Designing a nanobody against an actinomycete heme-binding protein

The target is a heme-binding protein from Actinomycetes, possibly a single domain of it.

Target sequence: MTALSQALAIVEHVRTSAEESGLRVSCSVVDAQGHEIVTMRMDRATWFTPGIARVKAQTAAALKRDTSALGALREAFPDLLDQVGEQLSFTPTTLSGGVIHASGVAVGVSGAHPDQDVSLAKGAIAHVLDG

The binder is a 122-residue nanobody.

Starting sequence: QVQLVESGGGLVQAGASLRLSCAASGSYSSDDEVIRGWYRQAPGKQRELVAAIMMSSGRTNYADSVKGRFTISRDRAKNMVYLQMNSLKPEDTAVYYCNFVLIPRTGYSTSWGQGTQVTVSS

Modelled complex:
């Protein structure tokens, strides 16, 4: 399966799962180098959610960790992410919803409760990449 | 699941020293990053970070209020962290909690000890 085909399957899984739960989200998929492959916004998802989803995916790919884990890192070492961000082409986020896979593919979801954003990303990753 | 046991709290006079210890048990991968730390909570206040140590590198961070007086250290072989508290002040009075943050490749988890009381009398 090609990188584009995987990314399209991931965003479709997020879309259908979110619809089943009555959620309106955006989802972004990046490769291990942080190149955006696809970003999807569901109809009626709030206008800023695609941008937030992109930053979540990019952050997870660049730092090779889920963005929720980076929140715990920032609490303990508040300056570390700022130092890393000075070397990146974007400002990293600690908002939950960016999820990394062992392959280096990262998925960002934005638009629901943080736990739901994470569950949607993890569900799609498990289905497409681990399935 | 990681289990944490604190010890070393007590009642001391201002200017005294105490050493807190935190033993961790449980299994996790050597590829995982682990952050160990100490937080404290005084009555009527929010829990605050006191000190943290990144177990892989030994990198430390301290709250401004304790810099120069407190030292966090680790013993990786015994899975222990310590907080050496020197020049104690009455405002250091709090329940001290050890903290264990496990950061594997995906996800993360946080564990807390039950707390040990430190009371510093003037």
């Amino acid at each position: 399966m090609t990188a584009l085909s995987q990314a399209l399957a991931i965003v479709e899984h997020v879309r259908t799962s979110a619809e089943e739960s009555g959620l309106r989200v955006s989802c972004s998929v990046v490769d291990a180098q942080g190149h955006e492959i696809v970003t999807m916004r569901m109809d009626r998802a709030t206008w800023f959610t695609p941008g937030i989803a992109r930053v979540k995916a990019q952050t997870a790919a660049a730092l090779k960790r889920d963005t929720s884990a980076l929140g715990a890192l920032r609490e303990a070492f508040p300056d570390l992410l700022d130092q890393v961000g000075e070397q990146l082409s974007f400002t990293p986020t600690t908002l939950s919803g960016g999820v990394i896979h062992a392959s280096g593919v990262a998925v960002g979801v934005s638009g629901a409760h943080p736990d739901q954003d994470v569950s949607l990303a993890k569900g799609a990753i498990a289905h497409v990449l681990d399935g | 699941q990681v289990q944490l046991v604190e010890s070393g709290g007590g009642l001391v006079q201002a200017g005294a020293s105490l050493r807190l210890s935190c033993a961790a048990s449980g299994s996790y991968s050597s590829d995982d990053e682990v952050i160990r730390g100490w937080y404290r909570q005084a009555p009527g206040k929010q829990r605050e970070l006191v000190a943290a140590i990144m177990m892989s590198s030994g990198r430390t961070n301290y709250a401004d209020s304790v810099k120069g007086r407190f030292t966090i250290s680790r013993d990786r072989a015994k899975n222990m962290v310590y907080l050496q508290m020197n020049s104690l002040k009455p405002e250091d009075t709090a329940v001290y909690y050890c903290n264990f943050v496990l950061i594997p490749r995906t996800g993360y988890s946080t564990s807390w000890g039950q707390g040990t009381q430190v009371t510093v009398s003037s």

The site is largely helical, including target residues A69, A72, L73, A76, L80 and Q83. Loops supply K64, R65, D66 and F77, and a strand adds I100. Both chains are numbered sequentially, not by an antibody scheme.

All structures and binding effects here come from computation, not from experiments. Each step mutates the working design, the best binder so far, and is compared with it.

1. Q: What does I103->Y do in the binder's CDR3? A: Predicted affinity decreases. I103 rests against target R65, whereas the tyrosine variant cannot be placed reliably on the target. A large ring with a polar tip may fit poorly where a compact hydrocarbon sits. Isoleucine stays.

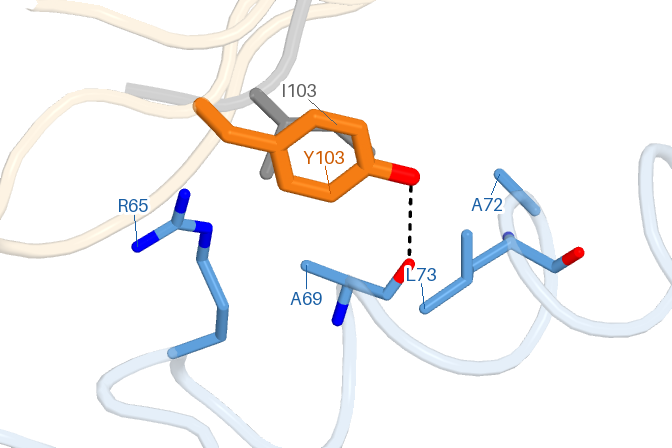
I103->Y near target R65, A69, A72 and L73, with the old side chain gray, the new one orange and target residues blue. In every panel, a dashed line is a polar contact in that particular model; the text follows the consensus of the predictions, so the two can differ.

2. Q: What happens with N61->V in CDR2? A: Predicted affinity decreases sharply. N61 hydrogen-bonds to the backbone of target A76 and lies against target F77. Valine's side chain cannot form that bond, which may be why no dependable binding arrangement emerges. The working design keeps N61.

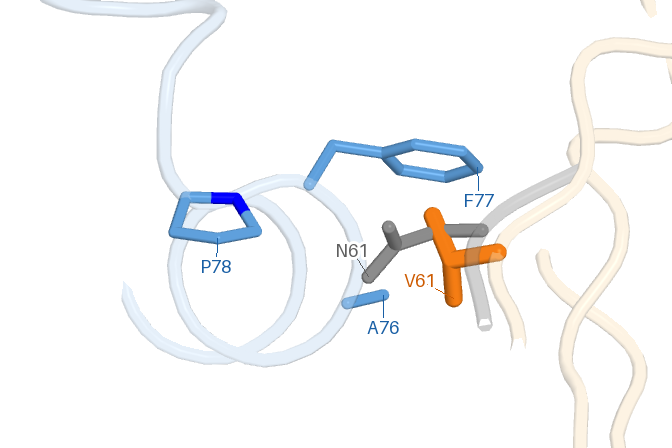
N61->V beside target A76, F77 and P78.

3. Q: How does I53->L + P104->T + R105->H + Y108->W, spanning CDR2 and CDR3, fare? A: There is a large decrease in predicted affinity. Of the original residues, Y108 has the most substantial contact, covering target S68, A69 and A72, while the other three only graze the target. The variant has no reliable placement, so the loss cannot be traced to one mutation. None is kept.

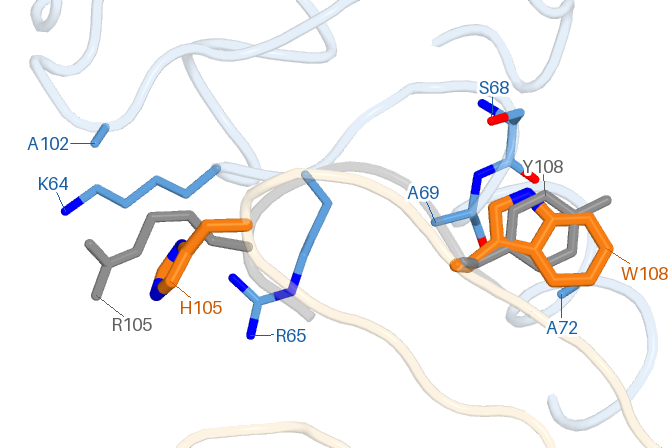
Y108->W and R105->H overlaid on the earlier pose, with target K64, R65, S68, A69, A72 and A102.

4. Q: What about I53->F alone, in CDR2? A: Predicted affinity is about unchanged. Isoleucine and phenylalanine both just brush target F77, so the added ring seems to find no useful surface. The working design retains I53.

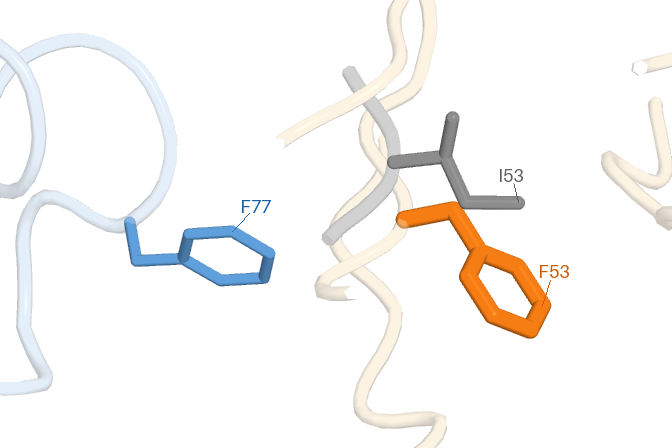
I53->F with target F77.

5. Q: What follows from E33->I in CDR1? A: Predicted affinity increases greatly. Glutamate hardly reaches target R65, despite their opposite charges, while isoleucine settles against it. Arginine has a hydrocarbon stem beneath its charged tip, which plausibly suits a nonpolar partner. Binder D31 and I103 also gain backbone hydrogen bonds to R65, and I103 meets target A69. In exchange, binder T106, G107 and Y108 lose their links to target I100, D66 and S68, respectively. This variant becomes the working design.

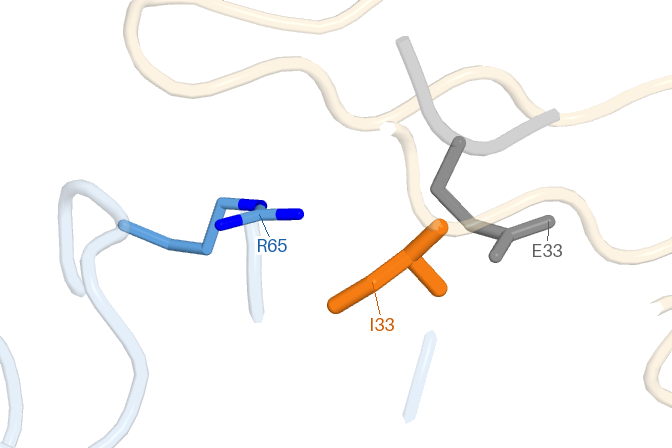
E33->I next to target R65.

6. Q: What does I33->Q do at the same position? A: Predicted affinity decreases steeply. Glutamine makes only glancing contact with target R65. Binder G107 and Y108 recover their earlier contacts, but A52 leaves target F77 and I103 leaves target A69. Since neutral glutamine and charged glutamate both trail isoleucine, the benefit probably comes from nonpolar packing rather than simply from removing a charge. I33 stays.

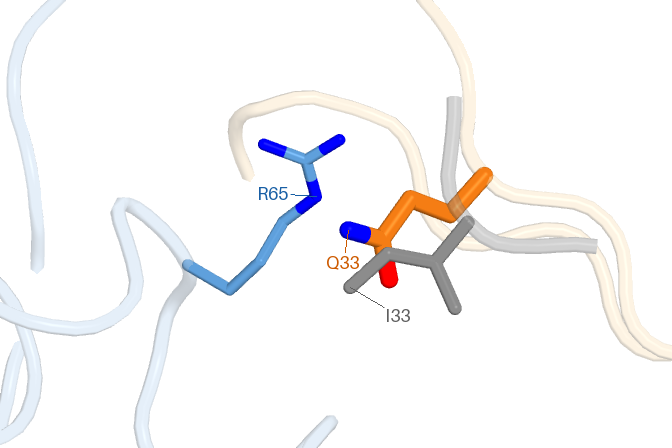
I33->Q next to target R65.

7. Q: What is the effect of I35->L + M54->I + R59->Y + P104->T, across all three CDRs? A: Predicted affinity increases. L35 keeps target L73 and F77 but gives up A76, and I54 takes over methionine's contact with F77. Y59 does what arginine does in the working design, lying against target F77 and L80 and hydrogen-bonding to Q83.

At 104, proline's backbone hydrogen bond to target R65 disappears, as does that of neighboring I103, and threonine only skims the surface. Binder Y39 and A52 also shed contacts. However, binder R105 now forms a backbone-to-backbone hydrogen bond with target D66, bonds to the backbone of target I100 and leans on that residue. A reseated CDR3 may contribute to the gain, but no single mutation can be credited. All four enter the working design.

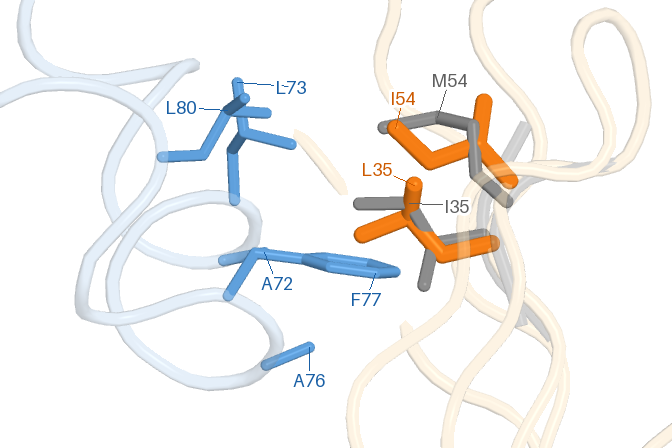
I35->L and M54->I with target A72, L73, A76, F77 and L80.

8. Q: How does the binder respond to I54->R in CDR2? A: Predicted affinity decreases by a wide margin. Isoleucine sits against target F77, whereas arginine ends up at target A62, with the nanobody docked differently. A long, charged side chain is probably a poor match for this hydrophobic spot. I54 is retained.

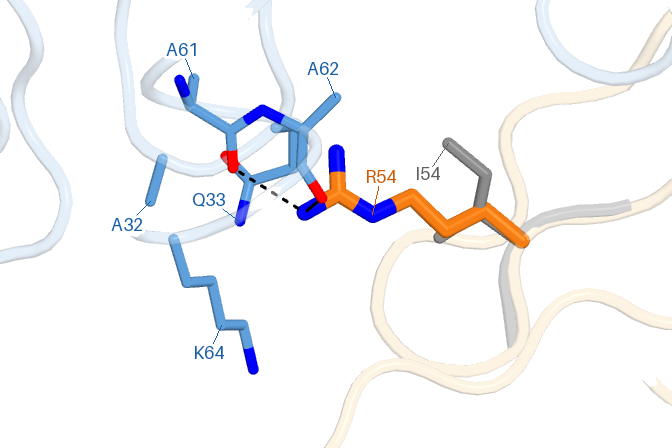
I54->R with the old binder laid onto the new pose, showing target A32, Q33, A61, A62 and K64.

9. Q: What does T104->Q do in CDR3? A: Predicted affinity holds roughly steady. Like threonine, glutamine has only marginal contact with target R65 and A69, so its extra reach appears to go unused. T104 stays.

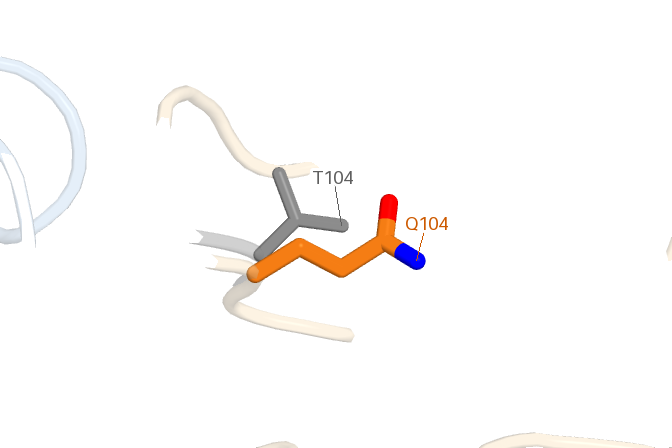
T104->Q, with no target residue close enough to be drawn.

10. Q: And T104->N? A: Again, predicted affinity scarcely moves. Asparagine has the same faint contact with target R65 and A69. Three polar side chains perform alike here, suggesting that none does much at the interface. The working design is unchanged.

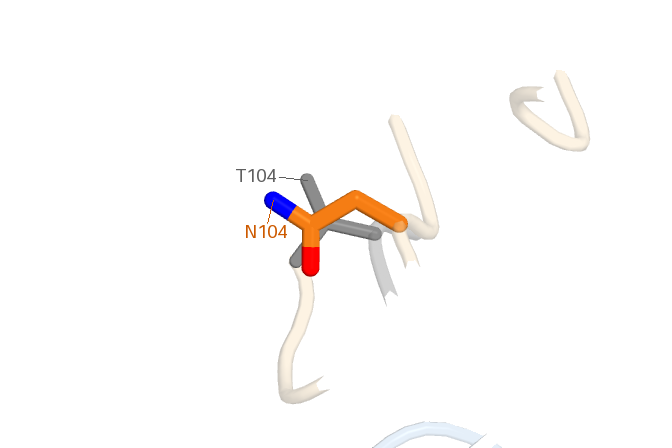
T104->N, with no target residue near enough to show.

11. Q: What comes of I33->M + I54->V + G107->L + Y108->F, involving every CDR? A: A large decrease in predicted affinity results, and the nanobody adopts another orientation. Positions 33 and 54 leave target R65 and F77, respectively, and both land on target L63. F108 moves from target A69 and A72 to F77, L80 and Q83, with L107 grazing F77. All four new side chains are nonpolar, so hydrophobicity alone evidently does not preserve the fit. The individual effects cannot be separated, and the set is dropped.

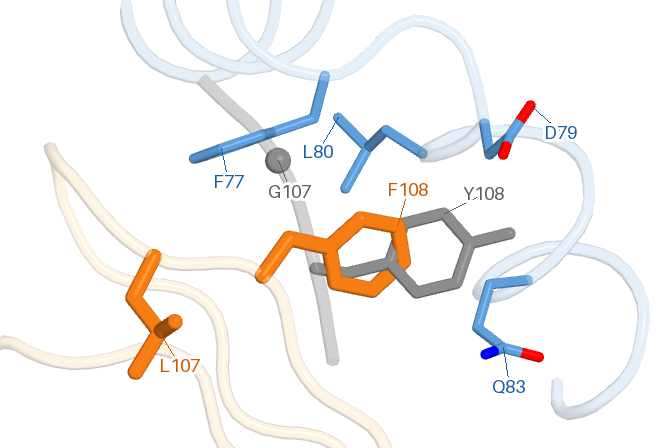
Y108->F and G107->L with the old binder laid onto the new pose, showing target F77, D79, L80 and Q83.

12. Q: What happens with Y59->K in CDR2? A: Predicted affinity decreases. Lysine still reaches target L80 but loses both the F77 contact and the hydrogen bond to Q83. Binder L35 also parts from F77. Tyrosine and the earlier arginine each offer a flat group that can hydrogen-bond, which may let them do both jobs where lysine does not. Y59 remains.

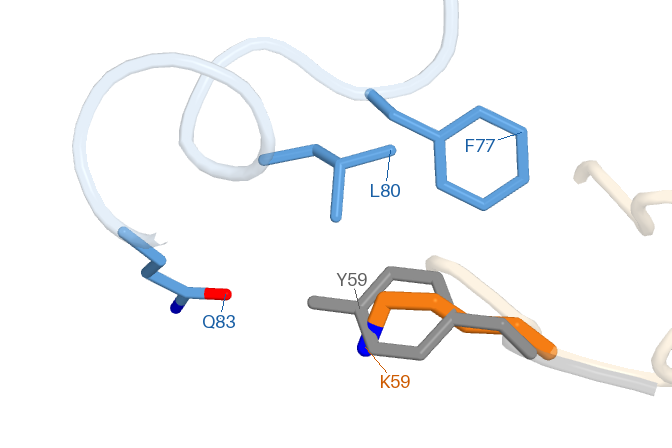
Y59->K with target F77, L80 and Q83.

13. Q: How does R105->K in CDR3 compare? A: Predicted affinity stays about level. Lysine preserves the backbone bond with target D66 but loses both interactions with target I100. Possibly offsetting this, binder I103 regains its backbone hydrogen bond to target R65, and Y108 meets target G71. The working design keeps arginine.

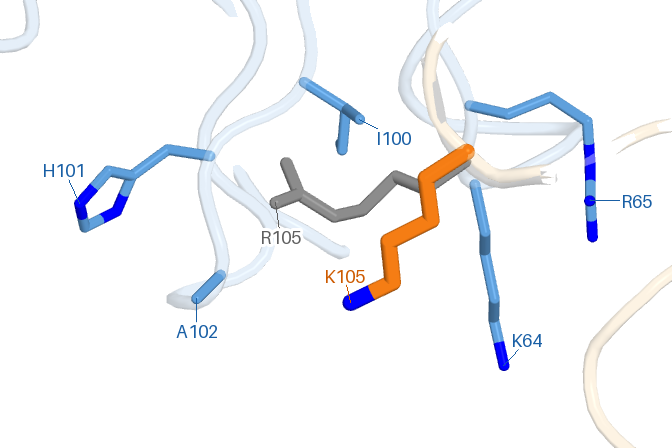
R105->K with target K64, R65, I100, H101 and A102.

14. Q: What does D32->G do in CDR1? A: It makes little difference to predicted affinity. Both residues sit at the fringe of target R65, so aspartate's negative charge apparently gains little from that neighbor. D32 is left in place.

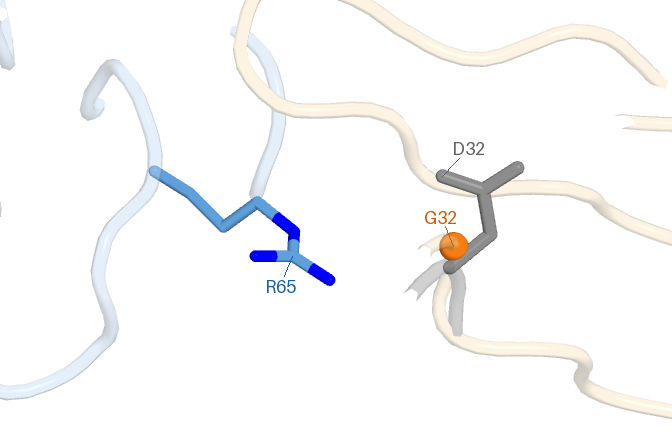
D32->G near target R65.

15. Q: What is the result of D31->Q + R105->D + T106->L + Y108->F, in CDR1 and CDR3? A: Predicted affinity decreases heavily. All four original residues engage the target: D31 through a backbone hydrogen bond to R65, R105 at D66 and I100, T106 against D66, and Y108 against A69 and A72. No trustworthy complex is obtained for the variant. The charge reversal at 105 is one suspect, but it is not tested alone. None of the four is adopted.

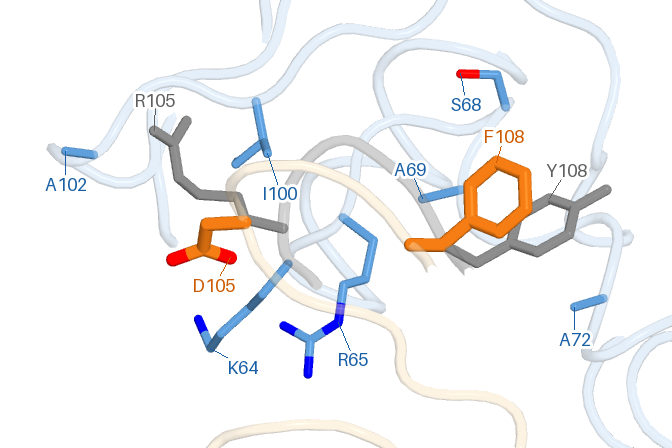
Y108->F and R105->D overlaid on the earlier pose, with target K64, R65, S68, A69, A72, I100 and A102.

16. Q: What about R105->Y by itself? A: Predicted affinity decreases. Tyrosine keeps the backbone bond with target D66 and still lies against target I100, but the hydrogen bond to the I100 backbone is gone. Lysine lacks that bond too without a penalty, so its loss is unlikely to be the whole explanation. R105 stays.

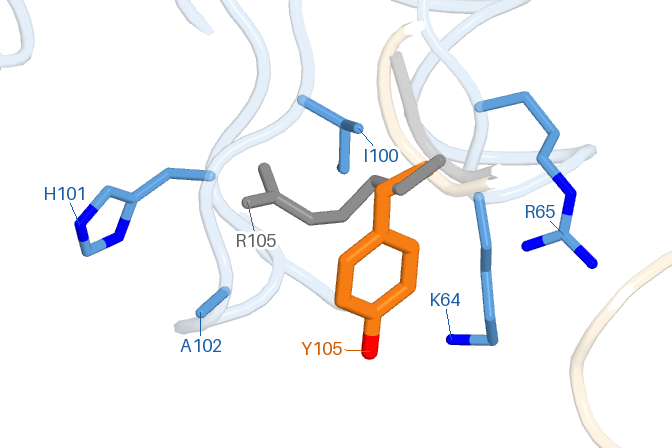
R105->Y with target K64, R65, I100, H101 and A102.

17. Q: And R105->L? A: Here too, predicted affinity decreases. Leucine retains only the backbone bond with target D66, just as lysine does, so this position's contacts do not explain the difference between them. With arginine and lysine ahead of tyrosine and leucine, a long, positively charged side chain seems preferred, even though target K64 is nearby. Arginine is kept.

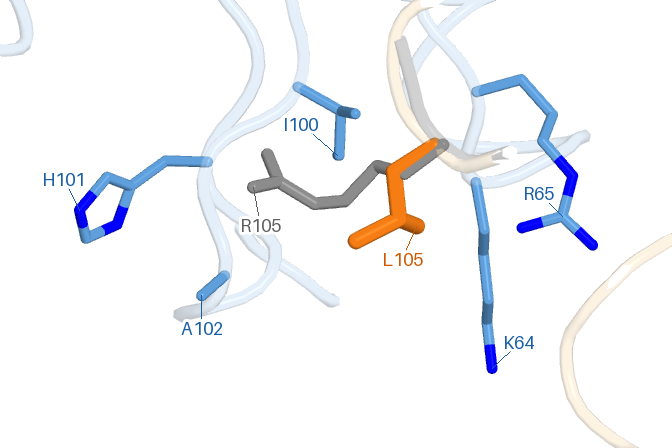
R105->L with target K64, R65, I100, H101 and A102.

18. Q: What does T60->L do in CDR2? A: Predicted affinity is essentially the same. Although it lies between binder Y59 and N61, position 60 only skirts target F77 with either residue, so added hydrophobic bulk probably has nothing to cover. T60 remains.

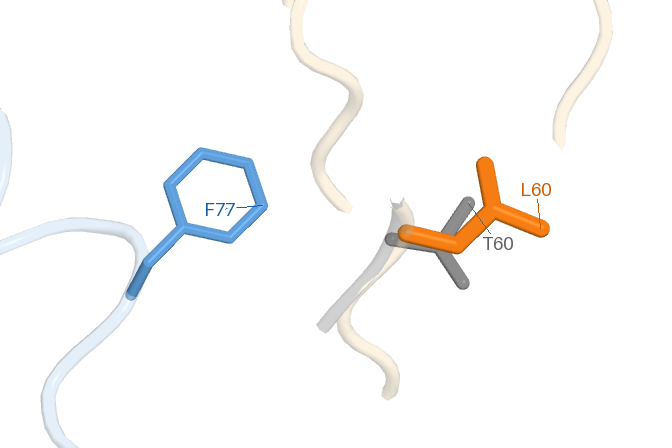
T60->L with target F77.

The best design overall is the one from step 7, carrying E33->I + I35->L + M54->I + R59->Y + P104->T. Its predicted affinity is far above that of the starting nanobody, and its modelled interface has moderate confidence.

Final sequence: QVQLVESGGGLVQAGASLRLSCAASGSYSSDDIVLRGWYRQAPGKQRELVAAIIMSSGYTNYADSVKGRFTISRDRAKNMVYLQMNSLKPEDTAVYYCNFVLITRTGYSTSWGQGTQVTVSS

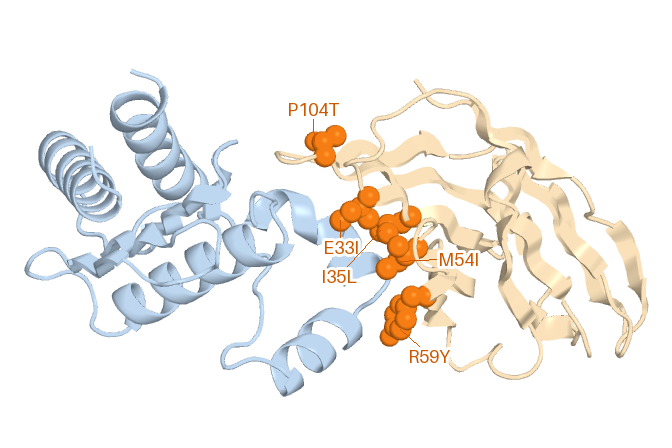
The whole final complex, with the target pale blue, the binder pale orange and side chains that differ from the start as orange spheres.

So what does this target want from a binder? The predictions favor largely nonpolar cover for target F77, supplied by binder L35, A52 and I54, together with two neighbors that also hydrogen-bond. These are asparagine at 61, reaching the target A76 backbone, and a flat side chain such as tyrosine at 59, reaching target L80 and Q83.

Along the rest of the site, they favor nonpolar isoleucine at binder position 33 against target R65, and arginine or lysine at 105, whose backbone pairs with target D66. Binder I103 and Y108 cover target A69 and A72, although Y108 is never tested alone. Binder positions 32, 53, 60 and 104 accept the single substitutions tried, with no clear gain.

The choices to avoid, on these predictions, are glutamate or glutamine at 33, arginine at 54, lysine at 59, valine at 61, tyrosine at 103, and tyrosine or leucine at 105.